The target was a VOC family protein from Paracoccus.

Target sequence: MKVEKPDPSSELIDHIHLRTANFDLSCPFYIAIFDAMGRGSALHKGRDWLEIGAFYLEQAEPTLRPSSIHLCFRARSRDEVEAFHREGLKAGGRDNGLPGLRDYHPGYYAAFLLDPDGNNIEAKFDERTDQDDL

Starting nanobody, numbered sequentially along its chain: EVQLVESGGGLVKPGGSLRLSCAASGFTFSSFPMAWFRQAPGKEREFVSAIFTDGRTYYADSVKGRFTISRDNAKNSLYLQMNSLRAEDTAVYYCAAEDPDYYGGGLYYWGQGTLVTVSS

Predicted structure:
């Protein structure tokens, strides 16, 4: 009998590394949104870099283009999605989509902000996976 | 065809009040989160206030406690009550509806705006 192979798509993305044009602007934004989503204690930073789990942010060299990407972070509740949007706006983000249900699939609750480099940052709560244990 | 038509702008002295209205048509109003944005001369359009489909609201810090957003789904209308107006509130105010079906977010329908001038 053969041992079943691991799903080849499992954990395919090892990490995400963003280069920012201005770390002094981007760092407060990412701190604020991760705090808003209850993950601030997992954050580590230095003078021109920040990391949390598989997410990395660093100051781009002056001759390099900053990253341009859409990223979605997992929220644990509608309240976290709303706090993400509210606190990110305070910390230098720009609105790119109000908190609310999206018609992408049932239970897709999300908000979107542009970070200081113009990346589309999303927080999503997937209500399909949230079972009430009452 | 989606249409948003703002009204109620004008000239007002500091400390005064105005009430903005936005008449919406061409979509199911009650299904859309609604917002007010503003744009001062030479500045980017900025978020002012939002109201969710469940009636919850929130505000930019600069207007919190002075402005009140509301909606009337029966009249397809959005409102902004602006009190204790300051010179820095001078801007064109826009009514906005975000399309919840647009993948990736950020597709807004915009009104043409209404000018609010706060001056002595």
């Amino acid at each position: 009998m053969k041992v079943e192979k691991p799903d080849p798509s499992s954990e395919l993305i090892d990490h995400i590394h963003l280069r920012t044009a201005n770390f002094d602007l981007s760092c407060p934004f990412y701190i604020a949104i991760f705090d808003a989503m209850g993950r601030g204690s997992a954050l580590h930073k230095g003078r021109d870099w920040l990391e949390i789990g598989a997410f990395y942010l660093e100051q781009a060299e002056p001759t390099l283009r900053p990253s341009s990407i859409h990223l979605c972070f997992r929220a644990r509740s509608r309240d976290e999605v709303e706090a993400f949007h509210r606190e990110g706006l305070k910390a230098g983000g720009r609105d790119n989509g109000l908190p609310g249900l999206r018609d992408y699939h049932p239970g897709y609750y999300a908000a979107f902000l542009l970070d200081p480099d113009g990346n589309n940052i999303e927080a999503k709560f997937d209500e399909r996976t949230d079972q009430d244990d009452l | 065809e989606v249409q948003l038509v703002e009204s109620g702008g004008g000239l007002v002295k500091p400390g005064g009040s105005l009430r903005l209205s936005c008449a919406a048509s061409g979509f199911t109003f009650s299904s859309f989160p609604m917002a007010w944005f503003r744009q001062a001369p030479g500045k980017e359009r900025e978020f002012v206030s939002a109201i969710f489909t469940d009636g919850r609201t929130y505000y930019a810090d600069s207007v919190k406690g002075r402005f009140t957003i509301s909606r009337d789904n029966a009249k397809n209308s959005l409102y902004l009550q602006m009190n204790s107006l300051r010179a820095e509130d001078t801007a064109v105010y826009y009514c906005a509806a975000e399309d919840p079906d647009y993948y990736g977010g950020g597709l807004y329908y915009w009104g043409q705006g209404t000018l609010v001038t706060v001056s002595s």

All structures and effects on binding were computed, so they are a model's plausible guesses rather than measurements.

Carrying tyrosine in place of Phe52 and leucine in place of Tyr108, the first mutant was predicted to bind far more weakly than the starting design, which remained the template (the best design so far). Phe52 in CDR2 had rested against target Glu82 and Pro99, while Tyr108 in CDR3 had hydrogen-bonded to target Asp95 and touched Leu98. The mutant could not be placed reliably, and neither mutation could be blamed alone.

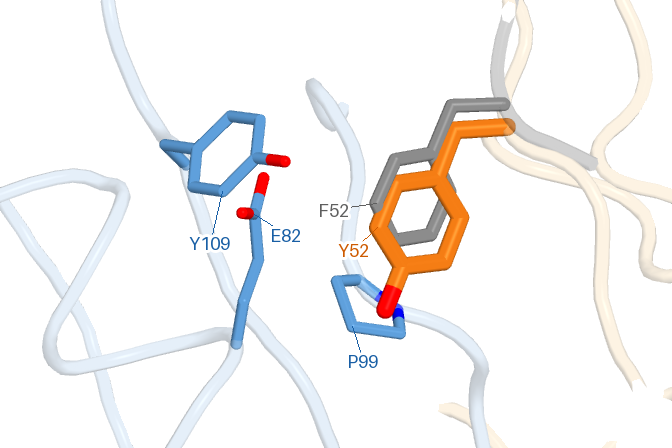
Tyrosine in place of Phe52, with the old side chain gray, the new one orange, and target Glu82, Pro99 and Tyr109 blue. The close-ups each come from a single predicted structure, whose polar contacts are dashed; the text goes by what most predictions agree on, which may be fewer bonds.

With leucine in place of Arg56 and phenylalanine in place of Tyr102, the binder ranked far below the template in predicted binding. Its position on the target was uncertain. Leucine could not supply the salt bridge from CDR2 to target Glu82, plausibly the greater loss, since Tyr102 in CDR3 had bonded to target Tyr104 through its backbone.

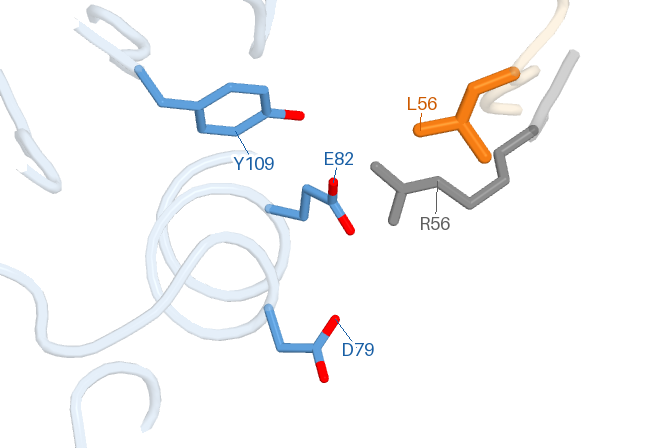
Leucine in place of Arg56, with target Asp79, Glu82 and Tyr109.

Given tyrosine in place of Ala50 and glutamine in place of Glu98, the binder was expected to bind less readily. Ala50 in CDR2 had touched target Leu98, and Glu98 in CDR3 had formed a salt bridge with target Arg102. Added bulk or lost charge could have been responsible, but no dependable structure emerged.

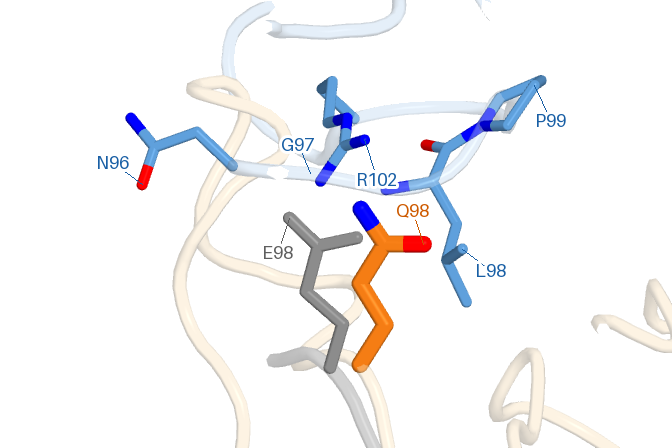
Glutamine in place of Glu98, laid onto the template's pose, with target Asn96 through Pro99 and Arg102.

Carrying serines in place of Phe52 and Asp101, the binder formed a stronger predicted interaction and became the template. Ser101 in CDR3 still lay against target Asp103, presumably without the repulsion between like charges. The small Ser52 only grazed target Pro99, and may have let CDR2 settle closer: binder Asp54 and Arg56 gained salt bridges to target Arg78 and Asp79, respectively. Binder Ala35 also reached target Leu98. The two mutations' contributions could not be separated.

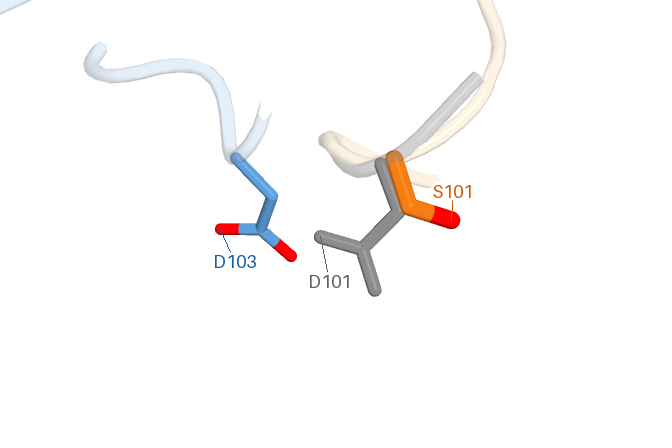
Serine in place of Asp101, with target Asp103.

With asparagine in place of Pro100, the binder was predicted to rank below this template. The CDR3 residue kept its backbone hydrogen bond with target Asp103 and added a bond to the backbone of target Leu101. However, binder Tyr58 lost contact with target His85, and binder Ser101 with target Asp103. Proline's rigid ring may have held the loop in a useful shape.

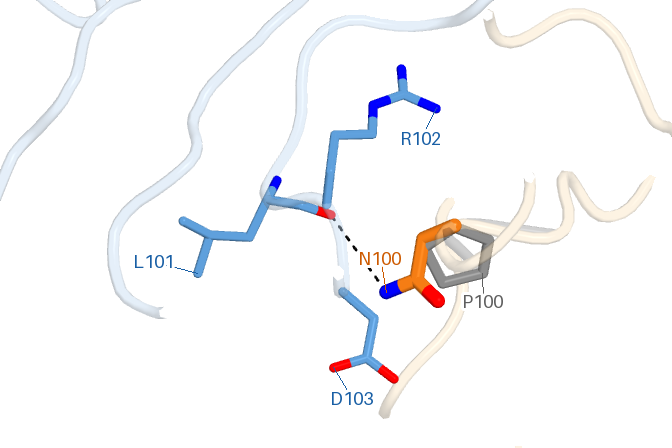
Asparagine in place of Pro100, with target Leu101, Arg102 and Asp103.

Given leucine in place of Tyr58, the binder was expected to bind more readily, and the mutation was kept. This CDR2 position gave up a hydrogen bond to target His85 but still packed against it and target Pro99, and now met target Arg86 too. A compact hydrophobic side chain apparently suited this patch better than a phenol ring.

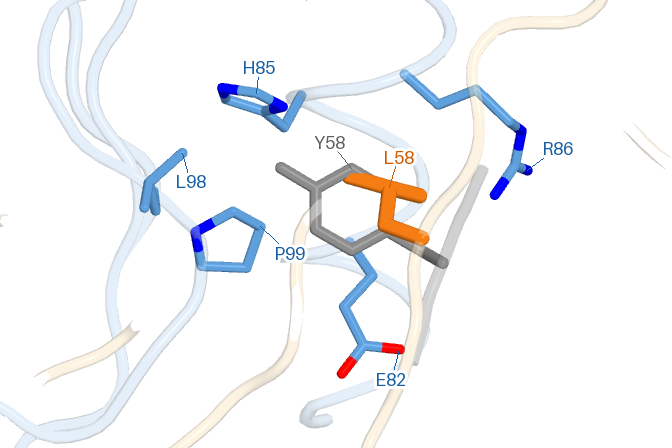
Leucine in place of Tyr58, with target residues including His85, Arg86 and Pro99.

Carrying tyrosine in place of Asp54 and threonine in place of Arg56, the binder formed a far weaker modelled interaction than the template. Tyr54 lay against target Arg78 and Leu101, and Thr56 against target Glu82, but CDR2's salt bridges to target Arg78, Asp79 and Glu82 were gone. Neutral packing seemed a poor substitute for paired charges, although binder Phe37 and Tyr108 also lost contacts.

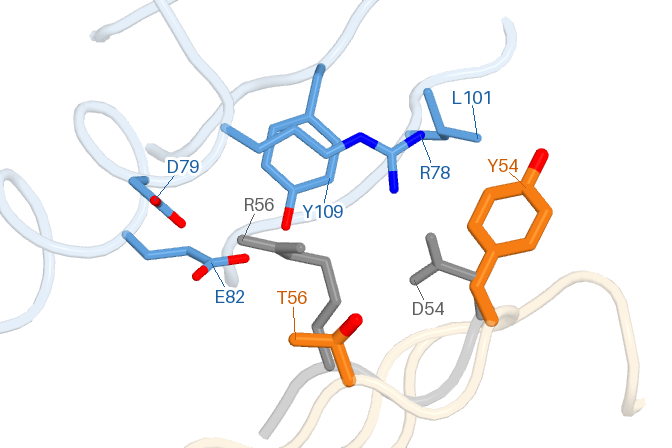
Threonine in place of Arg56 and tyrosine in place of Asp54, with target Arg78, Asp79, Glu82, Leu101 and Tyr109.

With leucines in place of Ala50 and Gly105, the binder fell far below the template in the predictions. Ala50 had only brushed target Leu98, and Gly105 in CDR3 had skimmed target Asn96, Arg102, Tyr104 and Phe112. Either site may have lacked room for leucine, but without a trustworthy model of the complex this remained conjecture.

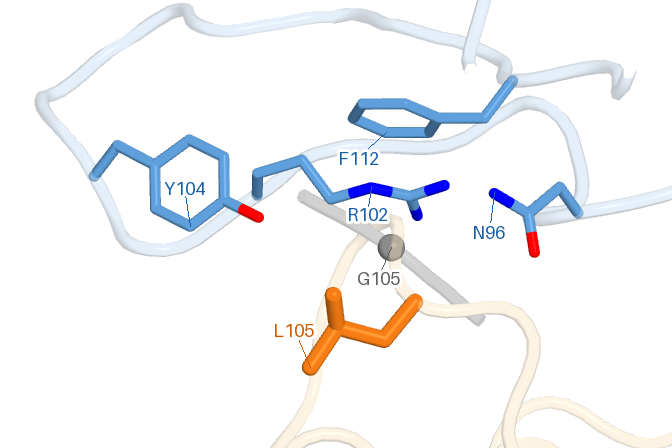
Leucine in place of Gly105, with target Asn96, Arg102, Tyr104 and Phe112.

Given leucine in place of Tyr108, this time alone, the binder was expected to bind far less readily. Tyrosine had hydrogen-bonded to target Asp95 and the backbone of target Gly97 and Leu98, while packing against the latter. Leucine, with neither ring nor hydroxyl, scarcely reached Asp95, and binder Glu44 lost its salt bridge to target Arg94. Hydrophobicity alone appeared insufficient here.

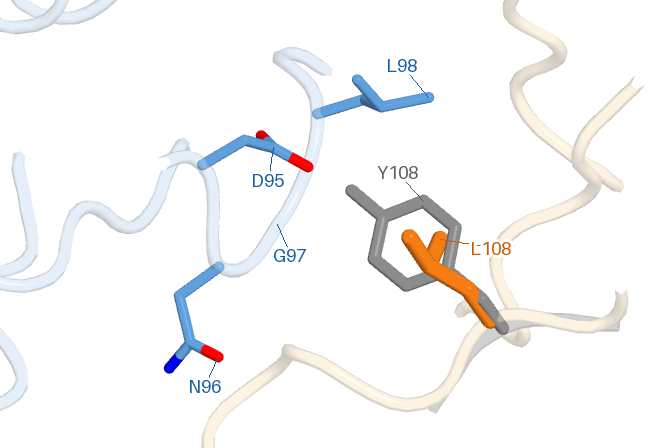
Leucine in place of Tyr108, with target Asp95 through Leu98.

Carrying asparagine in place of Ser101, the binder formed a weaker predicted interaction than the template. Both side chains were neutral and polar, and both sat against target Asp103, so the contacts did not explain the difference.

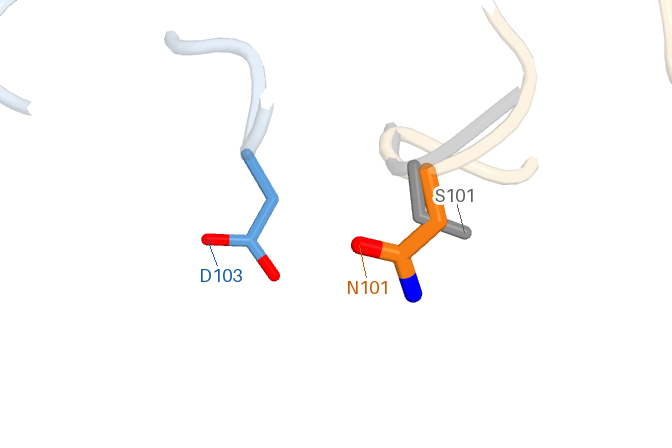
Asparagine in place of Ser101, with target Asp103.

With serine in place of Thr53, the binder ranked far above the template in predicted binding and replaced it. Threonine at this CDR2 position had made no consistent target contact, and serine only grazed target Leu101. Elsewhere, binder Arg56 gained packing against target Tyr109, and binder Pro100 against target Asp103. Removing a methyl group may have helped the loops settle, though the contacts hardly explained so large a gain.

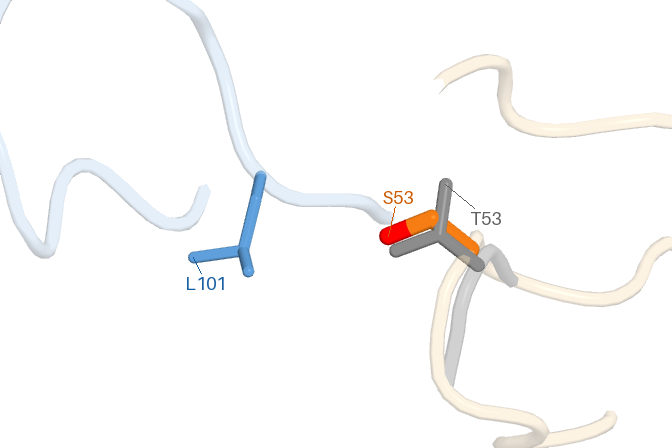
Serine in place of Thr53, with target Leu101.

Given arginine in place of Ser101 and threonine in place of Tyr108, the binder was expected to bind far less readily than the new template. No reliable binding arrangement was found. Threonine was probably too short to reproduce tyrosine's bonds to target Asp95, Gly97 and Leu98. Arginine might have attracted target Asp103, but its own effect was unknown.

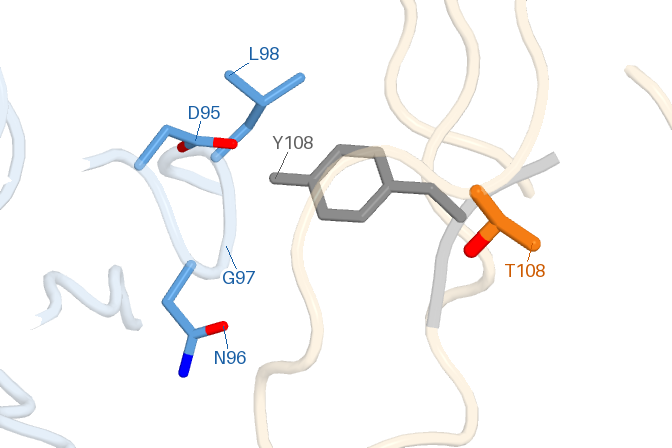
Threonine in place of Tyr108, with target Asp95 through Leu98.

Carrying valine in place of Pro100, the binder formed a weaker computed interaction than the template. Valine preserved the backbone bond with target Asp103 and leaned on target Arg102. However, binder Arg56 left target Tyr109, and binder Tyr108 lost its packing against target Gly97 and its bond to target Leu98. As with asparagine, distant losses suggested that proline helped organize the wider interface.

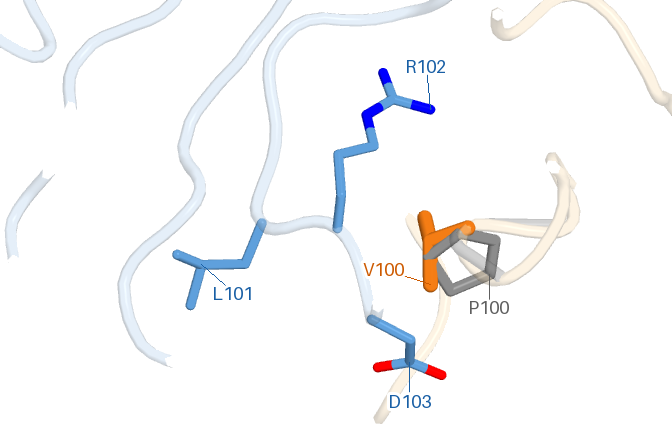
Valine in place of Pro100, with target Leu101, Arg102 and Asp103.

With valine in place of Pro33 and glutamate in place of Gly104, the binder was predicted to rank far below the template. Val33 in CDR1 touched target Leu98 as proline had. Glu104 in CDR3 kept the backbone bond to target Asn120, while the bond to target Tyr104 passed to binder Tyr103. Binder Phe47 and Leu58 parted from target His85, and binder Ala35 from target Leu98. Either mutation could have shifted the binder's seating.

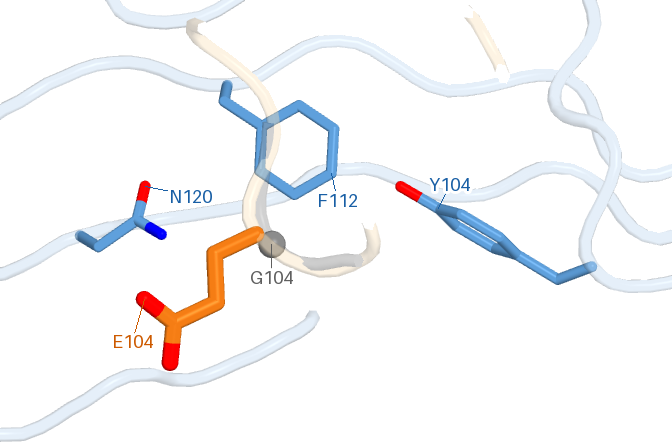
Glutamate in place of Gly104, with target Tyr104, Phe112 and Asn120.

Given glutamine in place of Arg56, the binder was expected to bind far less readily. Glutamine hydrogen-bonded to target Tyr109 but lost the salt bridges to target Asp79 and Glu82, along with packing against target Arg78 and Tyr109. This single mutation suggested that arginine's charge and reach outweighed any repulsion from target Arg78.

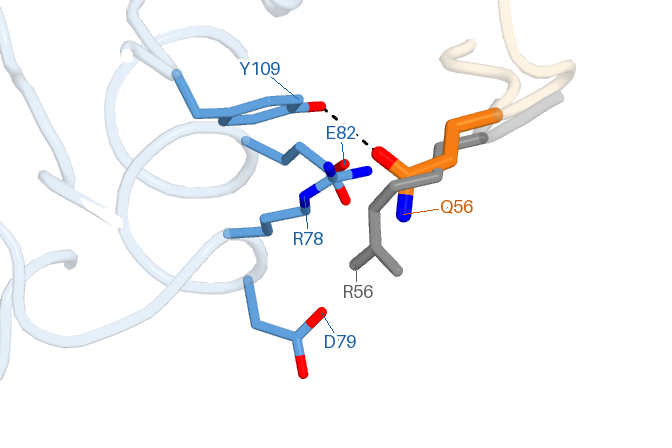
Glutamine in place of Arg56, with target Arg78, Asp79, Glu82 and Tyr109.

The best design overall, predicted to bind far better than the start, carried serines in place of Phe52, Thr53 and Asp101, and leucine in place of Tyr58.

Final sequence: EVQLVESGGGLVKPGGSLRLSCAASGFTFSSFPMAWFRQAPGKEREFVSAISSDGRTLYADSVKGRFTISRDNAKNSLYLQMNSLRAEDTAVYYCAAEDPSYYGGGLYYWGQGTLVTVSS

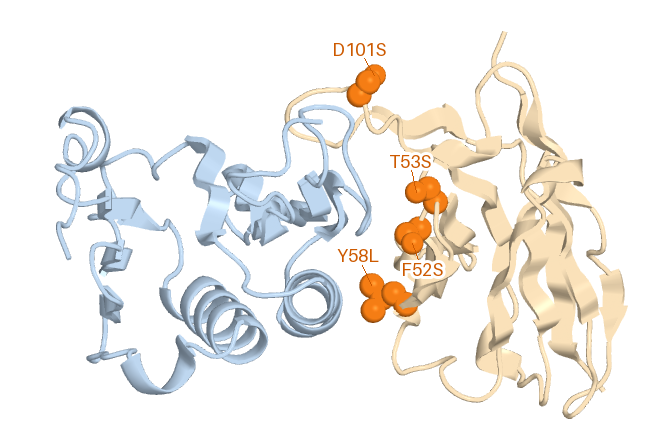
The final complex, with the target pale blue, the binder pale orange, and side chains that differ from the start as orange spheres.

The predictions favored complementary charges on the binder: Asp54 facing target Arg78, and Arg56 facing target Asp79 and Glu82. Binder Glu98 and Asp61 also paired with target Arg102 and Lys90, respectively, though neither was tested alone. Hydrophobic packing came from binder Leu58 and Phe47 around target His85, and from binder Pro33 and Ala35 on target Leu98. In CDR3, the predictions favored tyrosine at 108 for its hydrogen bonds and packing, and rigid proline at 100, in a loop that bonded extensively through its backbone. Small serines were preferred at binder positions 53 and 101, with less direct support at 52. The changes to avoid were neutralizing Arg56, shortening Tyr108 and replacing Pro100. Enlarging binder Ala50, Gly104 or Gly105 also looked unfavorable, though that evidence came only from paired mutations.